# A nanobody against a LytTR family regulator, edit by edit

The starting design is a nanobody that sets all three of its binding loops against a LytTR family transcriptional regulator from Paenibacillus piri. Nothing here is measured: both the structures and the outcomes are computed predictions.

Target sequence: MIILKLRVYNIPTISVSTNELVSINLNDIERFEKEGRYTIASIGDDRFKFHFFDLETIESLFLDEGLWLTDRSNVVNLHKVVQYDKKYGNLYFADSTRPASVAKINFKLVEQELTKIGLAKVI

Starting nanobody: EVQLVESGGGLVQPGGSLRLSCAASGFPFIFFSMSWVRQAPGKGLEWVSYITAGGSIINYADSVKGRFTISRDNSKNTLYLQMNSLRAEDTASYYCARPLYGRGNYDVWGQGTLVTVSS

Here is the predicted structure of the unmutated complex.
């Protein structure tokens, strides 16, 4: 069960804002993005440095858990998506004001998976 | 139907304690951050506390830090607020609310539960 696995994983990170070591739950993470040599996990507007895997590796580990490389810029936790604008490829989250992008090649596949999950409004 | 139902309010003396509950239904509670928001009689809304779906982030308003504790039981779809060392200024209707499109925005509210702190 996708939901169950993400809820049991906590990962060690460094808070961008405080520079302190913070253990965060994977189910709280909306997206991972690459910034320089770091992978950045986001929970709303809070950002956390994560050193252990690049984006492609994160997807390969958790693809079946709904962590998808929706474009080259981000791995998105699809069950954190509350709205998908399929015309422009924008994914919106409950805790964040900043959308995540979807590459055009992924537009339909992302729509199909979000419809299966049943949480997001597809517009 | 998406619902949030608060309970546990009542009359309590200063220095006393109450535990509020918020029962969620009609949506996958385990994916959503939740907030407590209160409204004192004749006043505007005041944010109280916030907890992420997995509990990675917990925040409190300065006015309640050290006295209130937010928690959740995702297996029971329930949000909690433990309120200790209650003061007269904590008198308010307490609402649980579901954030959407940023933490300051809420698309689902409960009906509220009244907490009265009085001698």
């Amino acid at each position: 069960m996708i939901i169950l696995k993400l809820r049991v994983y906590n990962i060690p990170t460094i808070s961008v804002s405080t520079n302190e070591l913070v253990s965060i739950n994977l189910n709280d993470i909306e997206r991972f993005e690459k910034e320089g040599r770091y992978t950045i996990a986001s929970i709303g507007d809070d950002r956390f440095k994560f050193h252990f895997f690049d984006l492609e590796t994160i997807e390969s580990l958790f693809l079946d858990e709904g962590l998808w490389l929706t474009d080259r810029s981000n791995v998105v936790n699809l069950h954190k998506v509350v709205q998908y604008d399929k015309k422009y490829g924008n994914l919106y989250f409950a805790d964040s004001t900043r959308p995540a992008s979807v590459a055009k090649i992924n537009f339909k596949l992302v729509e199909q998976e979000l419809t299966k999950i049943g949480l997001a409004k597809v517009i | 139907e998406v619902q949030l139902v608060e309970s546990g309010g009542g009359l309590v003396q200063p220095g006393g304690s109450l535990r509020l509950s918020c029962a969620a239904s009609g949506f996958p509670f385990i994916f959503f951050s939740m907030s407590w928001v209160r409204q004192a009689p004749g006043k505007g809304l005041e944010w109280v506390s916030y907890i992420t779906a997995g509990g990675s982030i917990i925040n409190y308003a300065d006015s309640v830090k050290g006295r209130f504790t937010i928690s959740r039981d995702n297996s029971k779809n329930t949000l909690y607020l433990q309120m200790n060392s209650l003061r007269a200024e904590d008198t308010a209707s307490y609402y649980c609310a579901r954030p959407l499109y940023g933490r300051g925005n809420y698309d689902v509210w409960g009906q509220g539960t009244l907490v009265t702190v009085s001698s």

Residues are numbered sequentially along each chain, without an antibody numbering scheme. In the binder's CDR1, P28, F31 and F32 lie across the target's H79, V82, A94 and L119. CDR2 gathers hydrogen bonds around the target's D28, while the binder's S33 and Y50 both bond to target D95. CDR3 runs past target V82, Q83 and A94, and its R103 forms a salt bridge with target D46.

## Polar contacts across the loops

The T52->K + R103->N mutant's predicted affinity sinks far below that of the starting design. Binder T52 hydrogen bonds to target D28 and R103 pairs with target D46, but the mutant has no reliable binding pose. Lysine might seem a natural partner for aspartate, yet it may be too long for this turn, and asparagine gives up the charge at 103. Either edit could be responsible, and the starting design remains the current lead.

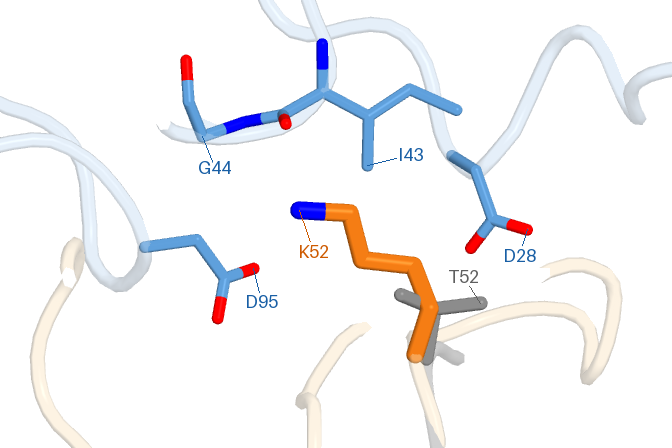
T52->K overlaid on the earlier pose, with the old side chain gray, the new one orange and target D28, I43, G44 and D95 blue. In every panel, a dashed line is a polar contact in that particular model; a bond that most other predictions lack is treated as absent in the text.

Under F31->R + G55->E, predicted affinity for the target goes up. In CDR1, F31 rests against target H79 and L119. Arginine gives up L119 but keeps the H79 packing and a backbone hydrogen bond to target K80, and adds hydrogen bonds to target N27 and H79. In CDR2, E55 makes the same backbone bond to target D28 that glycine does. Arginine's long stem and polar tip seem suited to this partly polar patch, though the credit cannot be divided. Both edits carry forward.

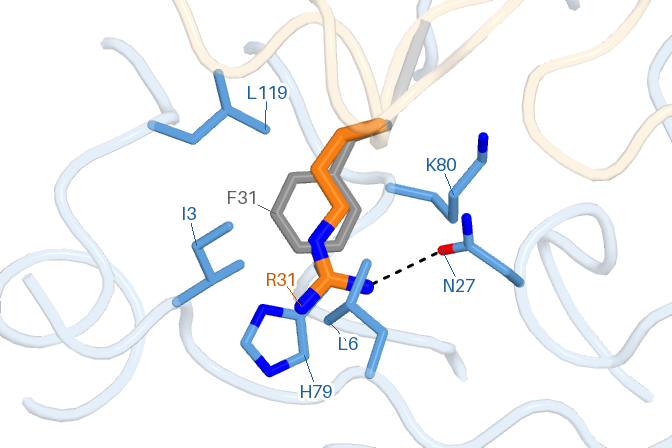
F31->R beside target N27, H79, K80 and L119.

## CDR3 and the patch around target V82

Y101->F is predicted to render the binder more potent at binding the target. Removing the hydroxyl from this CDR3 residue costs a hydrogen bond to target Q83, but the ring still lies against target V82, Q83 and Y92. Its backbone, already paired with target A94, now also bonds to F93. Perhaps the plain ring lets the loop settle more closely along the target's backbone. F101 joins the current lead.

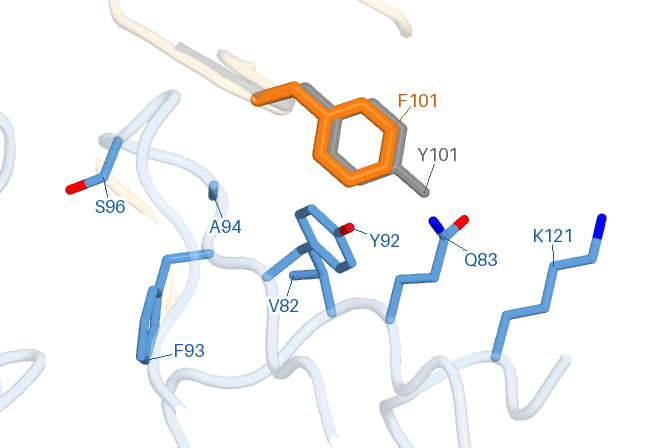
Y101->F among target V82, Q83, Y92, F93 and A94.

The F101->V mutant's modelled grip on the target is looser than before. Valine keeps the backbone bond to target A94 and touches T97, but loses the packing against V82, Q83 and Y92 and the bond to F93. A short, branched side chain apparently cannot span the surface that the ring covers, so F101 stays.

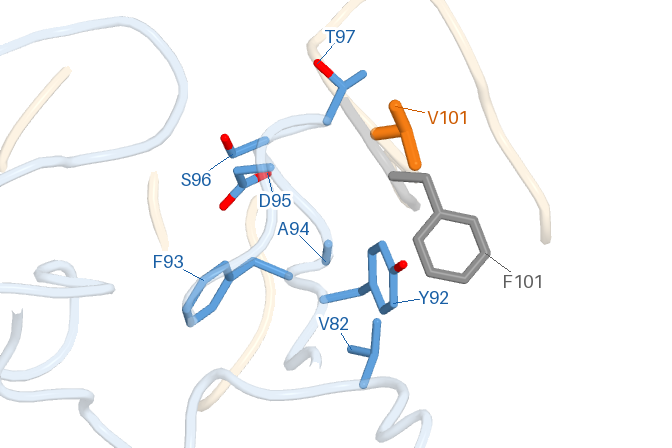
F101->V with target V82, Y92, F93, A94 and T97.

The L100->V mutant should bind the target about as well as the current lead. Leucine at this CDR3 position sits against target V82 and A94, whereas valine only grazes them and F93. The thinner contact has no clear cost, which suggests that side-chain reach matters less here than at 101. The current lead keeps L100.

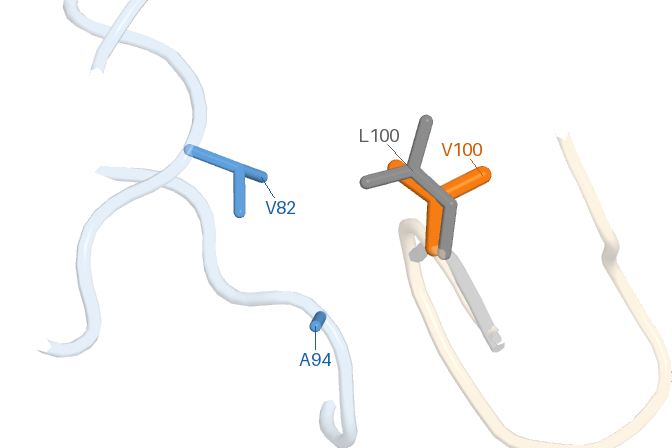
L100->V next to target V82 and A94.

## The CDR2 turn and the CDR3 backbone

The T52->G + L100->I mutant's predicted affinity rises above that of the current lead. Glycine surrenders the T52 hydrogen bond to target D28 and hardly meets that residue. Isoleucine stays against target V82 and trades packing on A94 for a hydrogen bond between the backbones. Elsewhere, binder R103 gains a salt bridge to target D95. The loops may be reseating together, but neither edit is tested alone. Both carry forward.

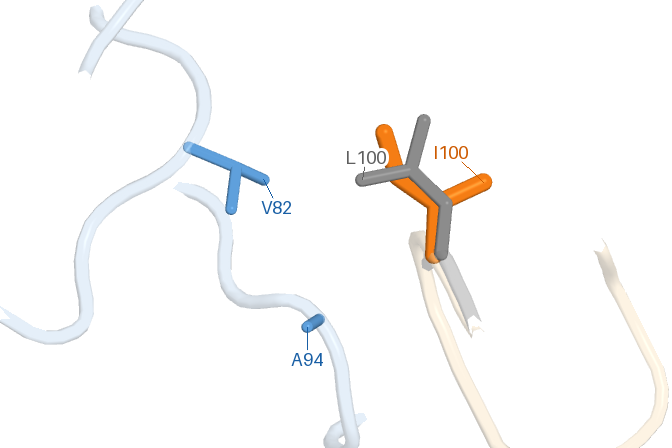
L100->I next to target V82 and A94.

Under S56->N + P99->V, predicted affinity goes down sharply, and no convincing complex emerges. In the current lead, CDR2's S56 nestles against target I24 and D28, bonds to the backbone of N25, and holds D28 through both side chain and backbone. CDR3's P99 only brushes target A94 and D95. Asparagine may overfill the serine's niche, or losing proline may change the shape of CDR3.

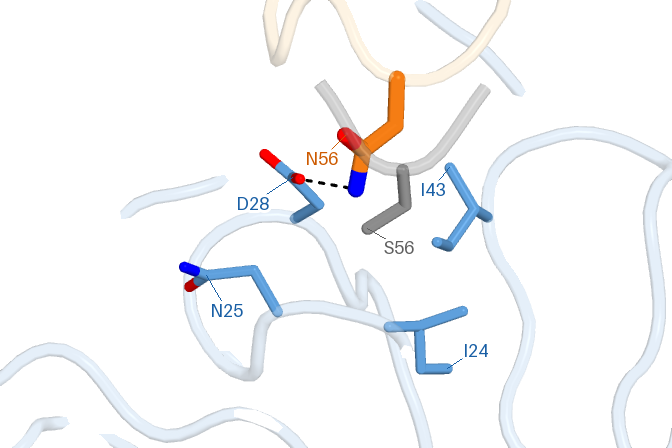
S56->N among target I24, N25, D28 and I43.

F101->L is expected to render the binder less potent at binding the target. Leucine retains contact with target Y92 and the backbone bonds to F93 and A94, but lets go of V82 and Q83. Its neighbours lose backbone bonds too: binder I100 to target A94, and binder G102 to target S96. As with valine, being hydrophobic seems insufficient, and the flat ring may help position the whole loop.

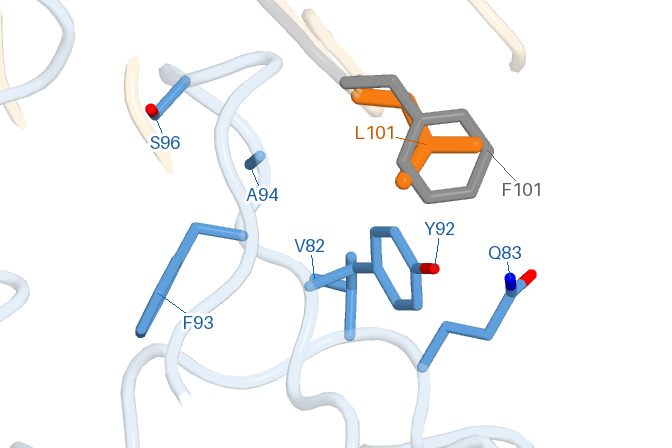
F101->L with target V82, Q83, Y92, A94 and S96.

The I100->L + F101->G mutant's computed grip is far looser than the current lead's. Leucine rests on target V82 and A94, while glycine loses all of the ring's packing and keeps only the backbone bond to A94. Binder G102 also loses its bond to target S96, and R103 its salt bridge to target D95. Since earlier leads tolerate L100, the missing ring is the likelier cause, although it is not isolated. I100 and F101 stay.

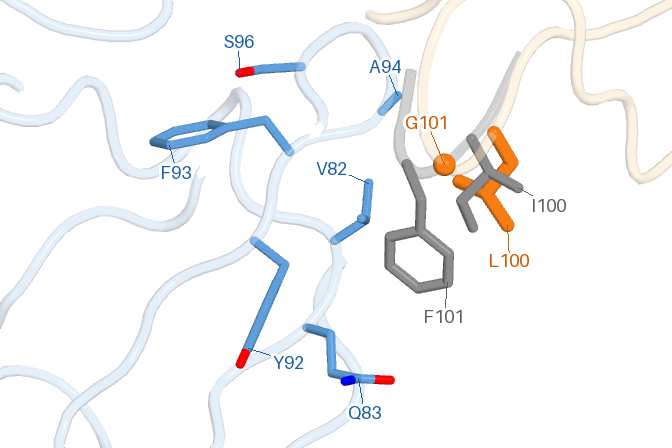
I100->L + F101->G facing target V82, Q83, Y92, A94 and S96.

## Around target D28 and D46

The A53->H mutant should bind the target far less tightly than the current lead. Binder A53, in the CDR2 turn, hydrogen bonds to target D28 through its backbone, and with histidine there the binder has no dependable placement. Histidine has the same backbone groups, so the likely trouble is finding room for its ring while keeping them aimed at D28.

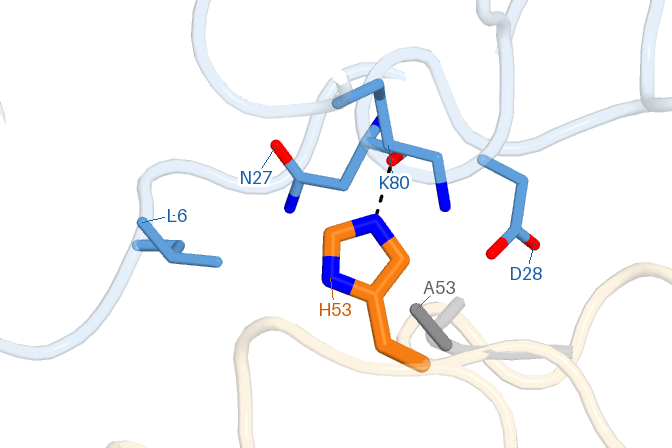
A53->H near target L6, N27, D28 and K80.

The S56->L mutant's predicted affinity falls far below that of the current lead, and its pose is uncertain. Leucine lacks the hydroxyl that serine contributes to the hydrogen bonding around target N25 and D28, and it brings extra bulk beside I24. This single edit suggests that position 56 needs to be small and polar, which also fits the earlier mutant carrying the larger asparagine.

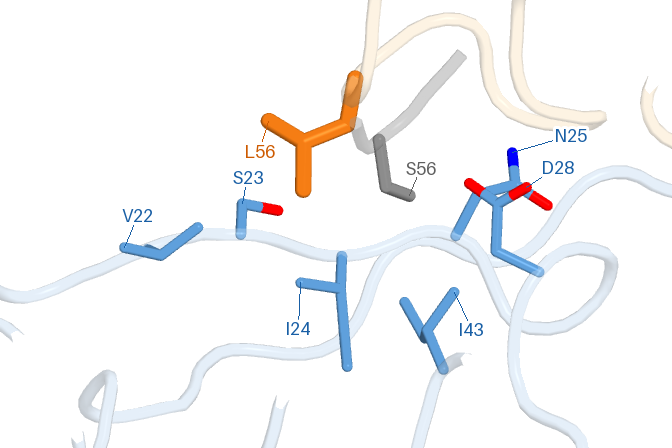
S56->L among target I24, N25, D28 and I43.

Under P28->D + I57->R, computed affinity drops steeply. In the current lead, binder P28 in CDR1 touches target L119, and I57 in CDR2 touches target I43. The mutant yields no trustworthy pose. Each edit puts a charge where a nonpolar side chain meets another, a plausible mismatch at either site.

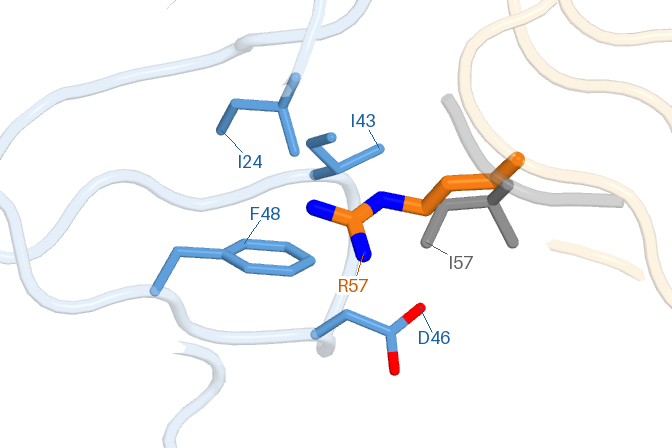
I57->R overlaid on the earlier pose, near target I24, I43, D46 and F48.

G54->S + R103->N is predicted to make the binder far less potent at binding the target, leaving its position unresolved. Binder G54 offers a backbone bond to target D28, and the turn may depend on glycine's flexibility. By now R103 bridges target D46 and D95 and bonds to the backbone of I43, a role that short, neutral asparagine is unlikely to fill. Both mutants containing N103 fare badly, but each has another edit too.

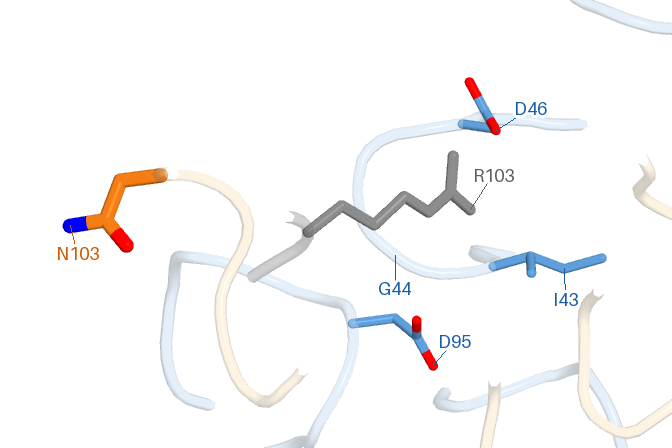
R103->N overlaid on the earlier pose, with target I43, G44, D46 and D95.

The E55->D + P99->K mutant's modelled grip is much looser than before. Binder E55 meets target D28 through its backbone, and P99 makes only glancing contact with target A94 and D95. The mutant has no reliable pose, and those old contacts do not explain so large a loss. Proline's hold on the shape of CDR3 is one possibility.

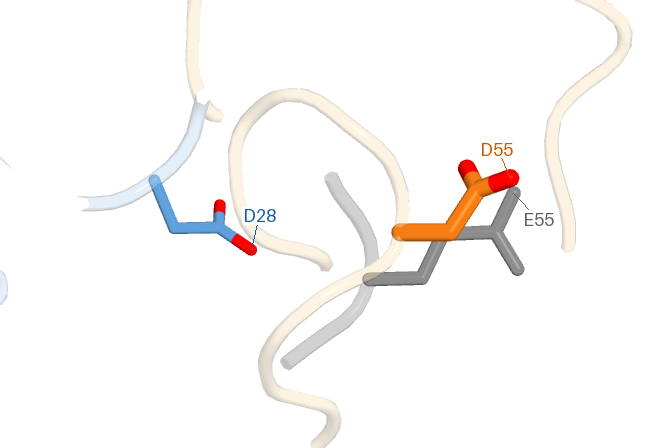
E55->D overlaid on the earlier pose, beside target D28.

The Y50->F + A53->V mutant should bind much less tightly than the current lead, and it cannot be placed with confidence. In CDR2, Y50 both leans on and hydrogen bonds to target D95, and phenylalanine lacks the hydroxyl for that bond. Valine adds bulk where A53 bonds to target D28, so it may crowd the turn as histidine seems to. Neither edit is kept.

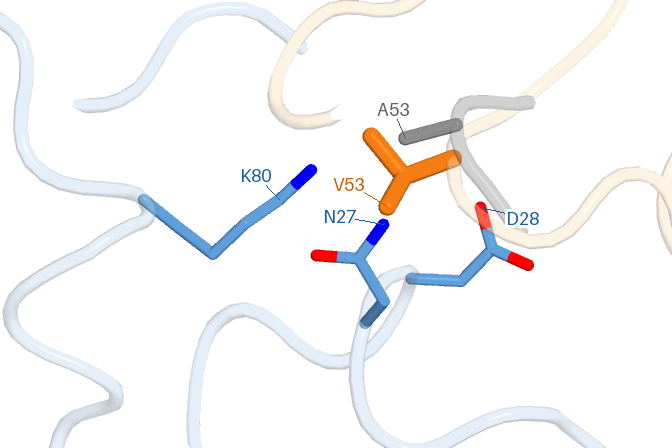
A53->V overlaid on the earlier pose, near target N27, D28 and K80.

## CDR1 and its neighbours

The P28->A + F101->T mutant's expected affinity sinks far below that of the current lead, with no credible pose. Alanine removes the proline ring that meets target L119, and threonine removes the aromatic ring covering target V82, Q83 and Y92. The result agrees with the other non-aromatic replacements at 101, though the CDR1 edit may contribute.

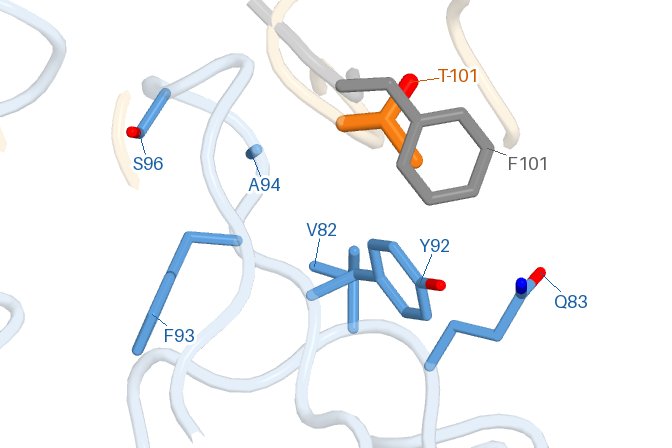
F101->T with target V82, Q83, Y92, F93 and A94.

Under F32->Y + A53->K, predicted affinity goes a long way down, and the binding arrangement becomes unclear. CDR1's F32 sits among the target's nonpolar V82, A94 and L119, where a tyrosine hydroxyl might lack a partner. Lysine again enlarges position 53, whose backbone bonds to target D28. Any attraction to that aspartate is apparently too little to compensate.

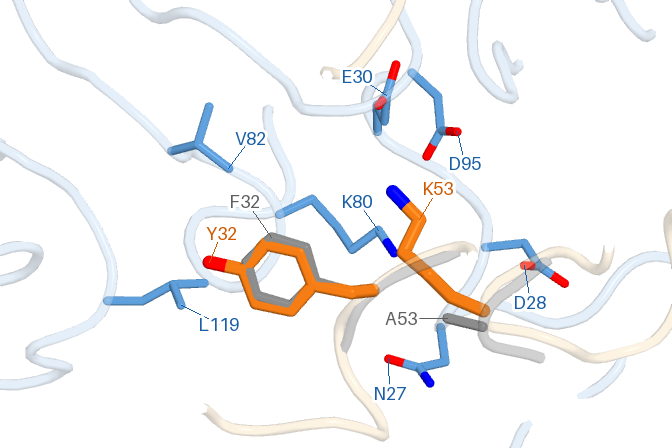
F32->Y + A53->K overlaid on the earlier pose, with target D28, K80, V82 and L119.

R31->E + F32->Y is expected to leave the binder far less potent at binding the target, again without a dependable pose. Glutamate reverses the charge at 31 and cannot donate hydrogen bonds as arginine can near target N27 and H79. Tyrosine brings its hydroxyl to the nonpolar patch around target V82 and L119. Their separate costs are unknown, and the current lead stands.

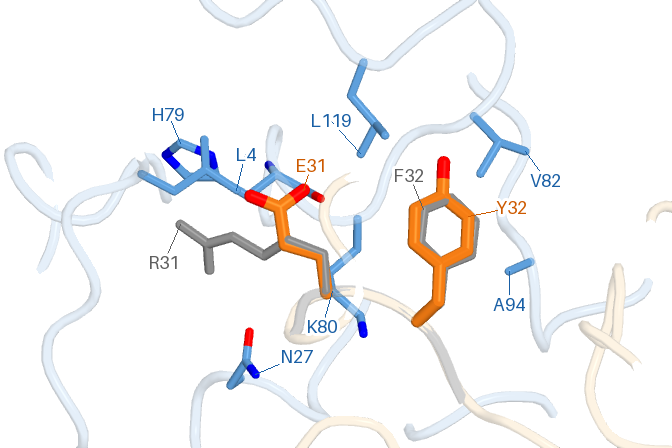
R31->E + F32->Y overlaid on the earlier pose, with target N27, H79, V82 and L119.

## The whole interface

The best design overall carries F31->R + T52->G + G55->E + L100->I + Y101->F. It is predicted to bind far better than the starting nanobody, with a confidently modelled interface.

Final nanobody: EVQLVESGGGLVQPGGSLRLSCAASGFPFIRFSMSWVRQAPGKGLEWVSYIGAGESIINYADSVKGRFTISRDNSKNTLYLQMNSLRAEDTASYYCARPIFGRGNYDVWGQGTLVTVSS

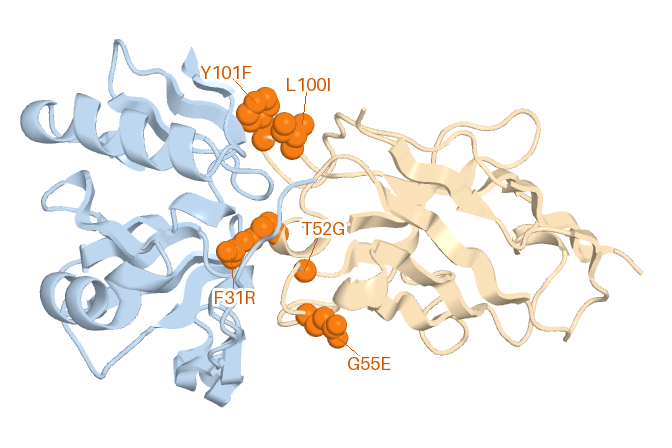
The final complex, with the target pale blue, the binder pale orange and side chains that differ from the start as orange spheres.

The predictions favor a compact CDR2 turn whose backbone, from 53 to 56, surrounds target D28. That means small residues at 53 and 54 and serine at 56, while glycine at 52 and glutamate at 55 are accommodated. In CDR3 they favor phenylalanine at 101, the only gain traced to a single edit, covering target V82, Q83 and Y92 as the loop's backbone pairs with F93, A94 and S96. Binder position 100 accepts several aliphatic side chains, with isoleucine in the best design.

Evidence from paired edits is less direct. It supports arginine at 31 for target N27 and H79, arginine at 103 for target D46 and D95, and tyrosine at 50 for target D95, along with keeping the binder's nonpolar P28, F32, I57 and P99. The changes to avoid, on these predictions, are added bulk at 53 or 56, loss of the ring at 101 and, more tentatively, charges facing target I43 or L119.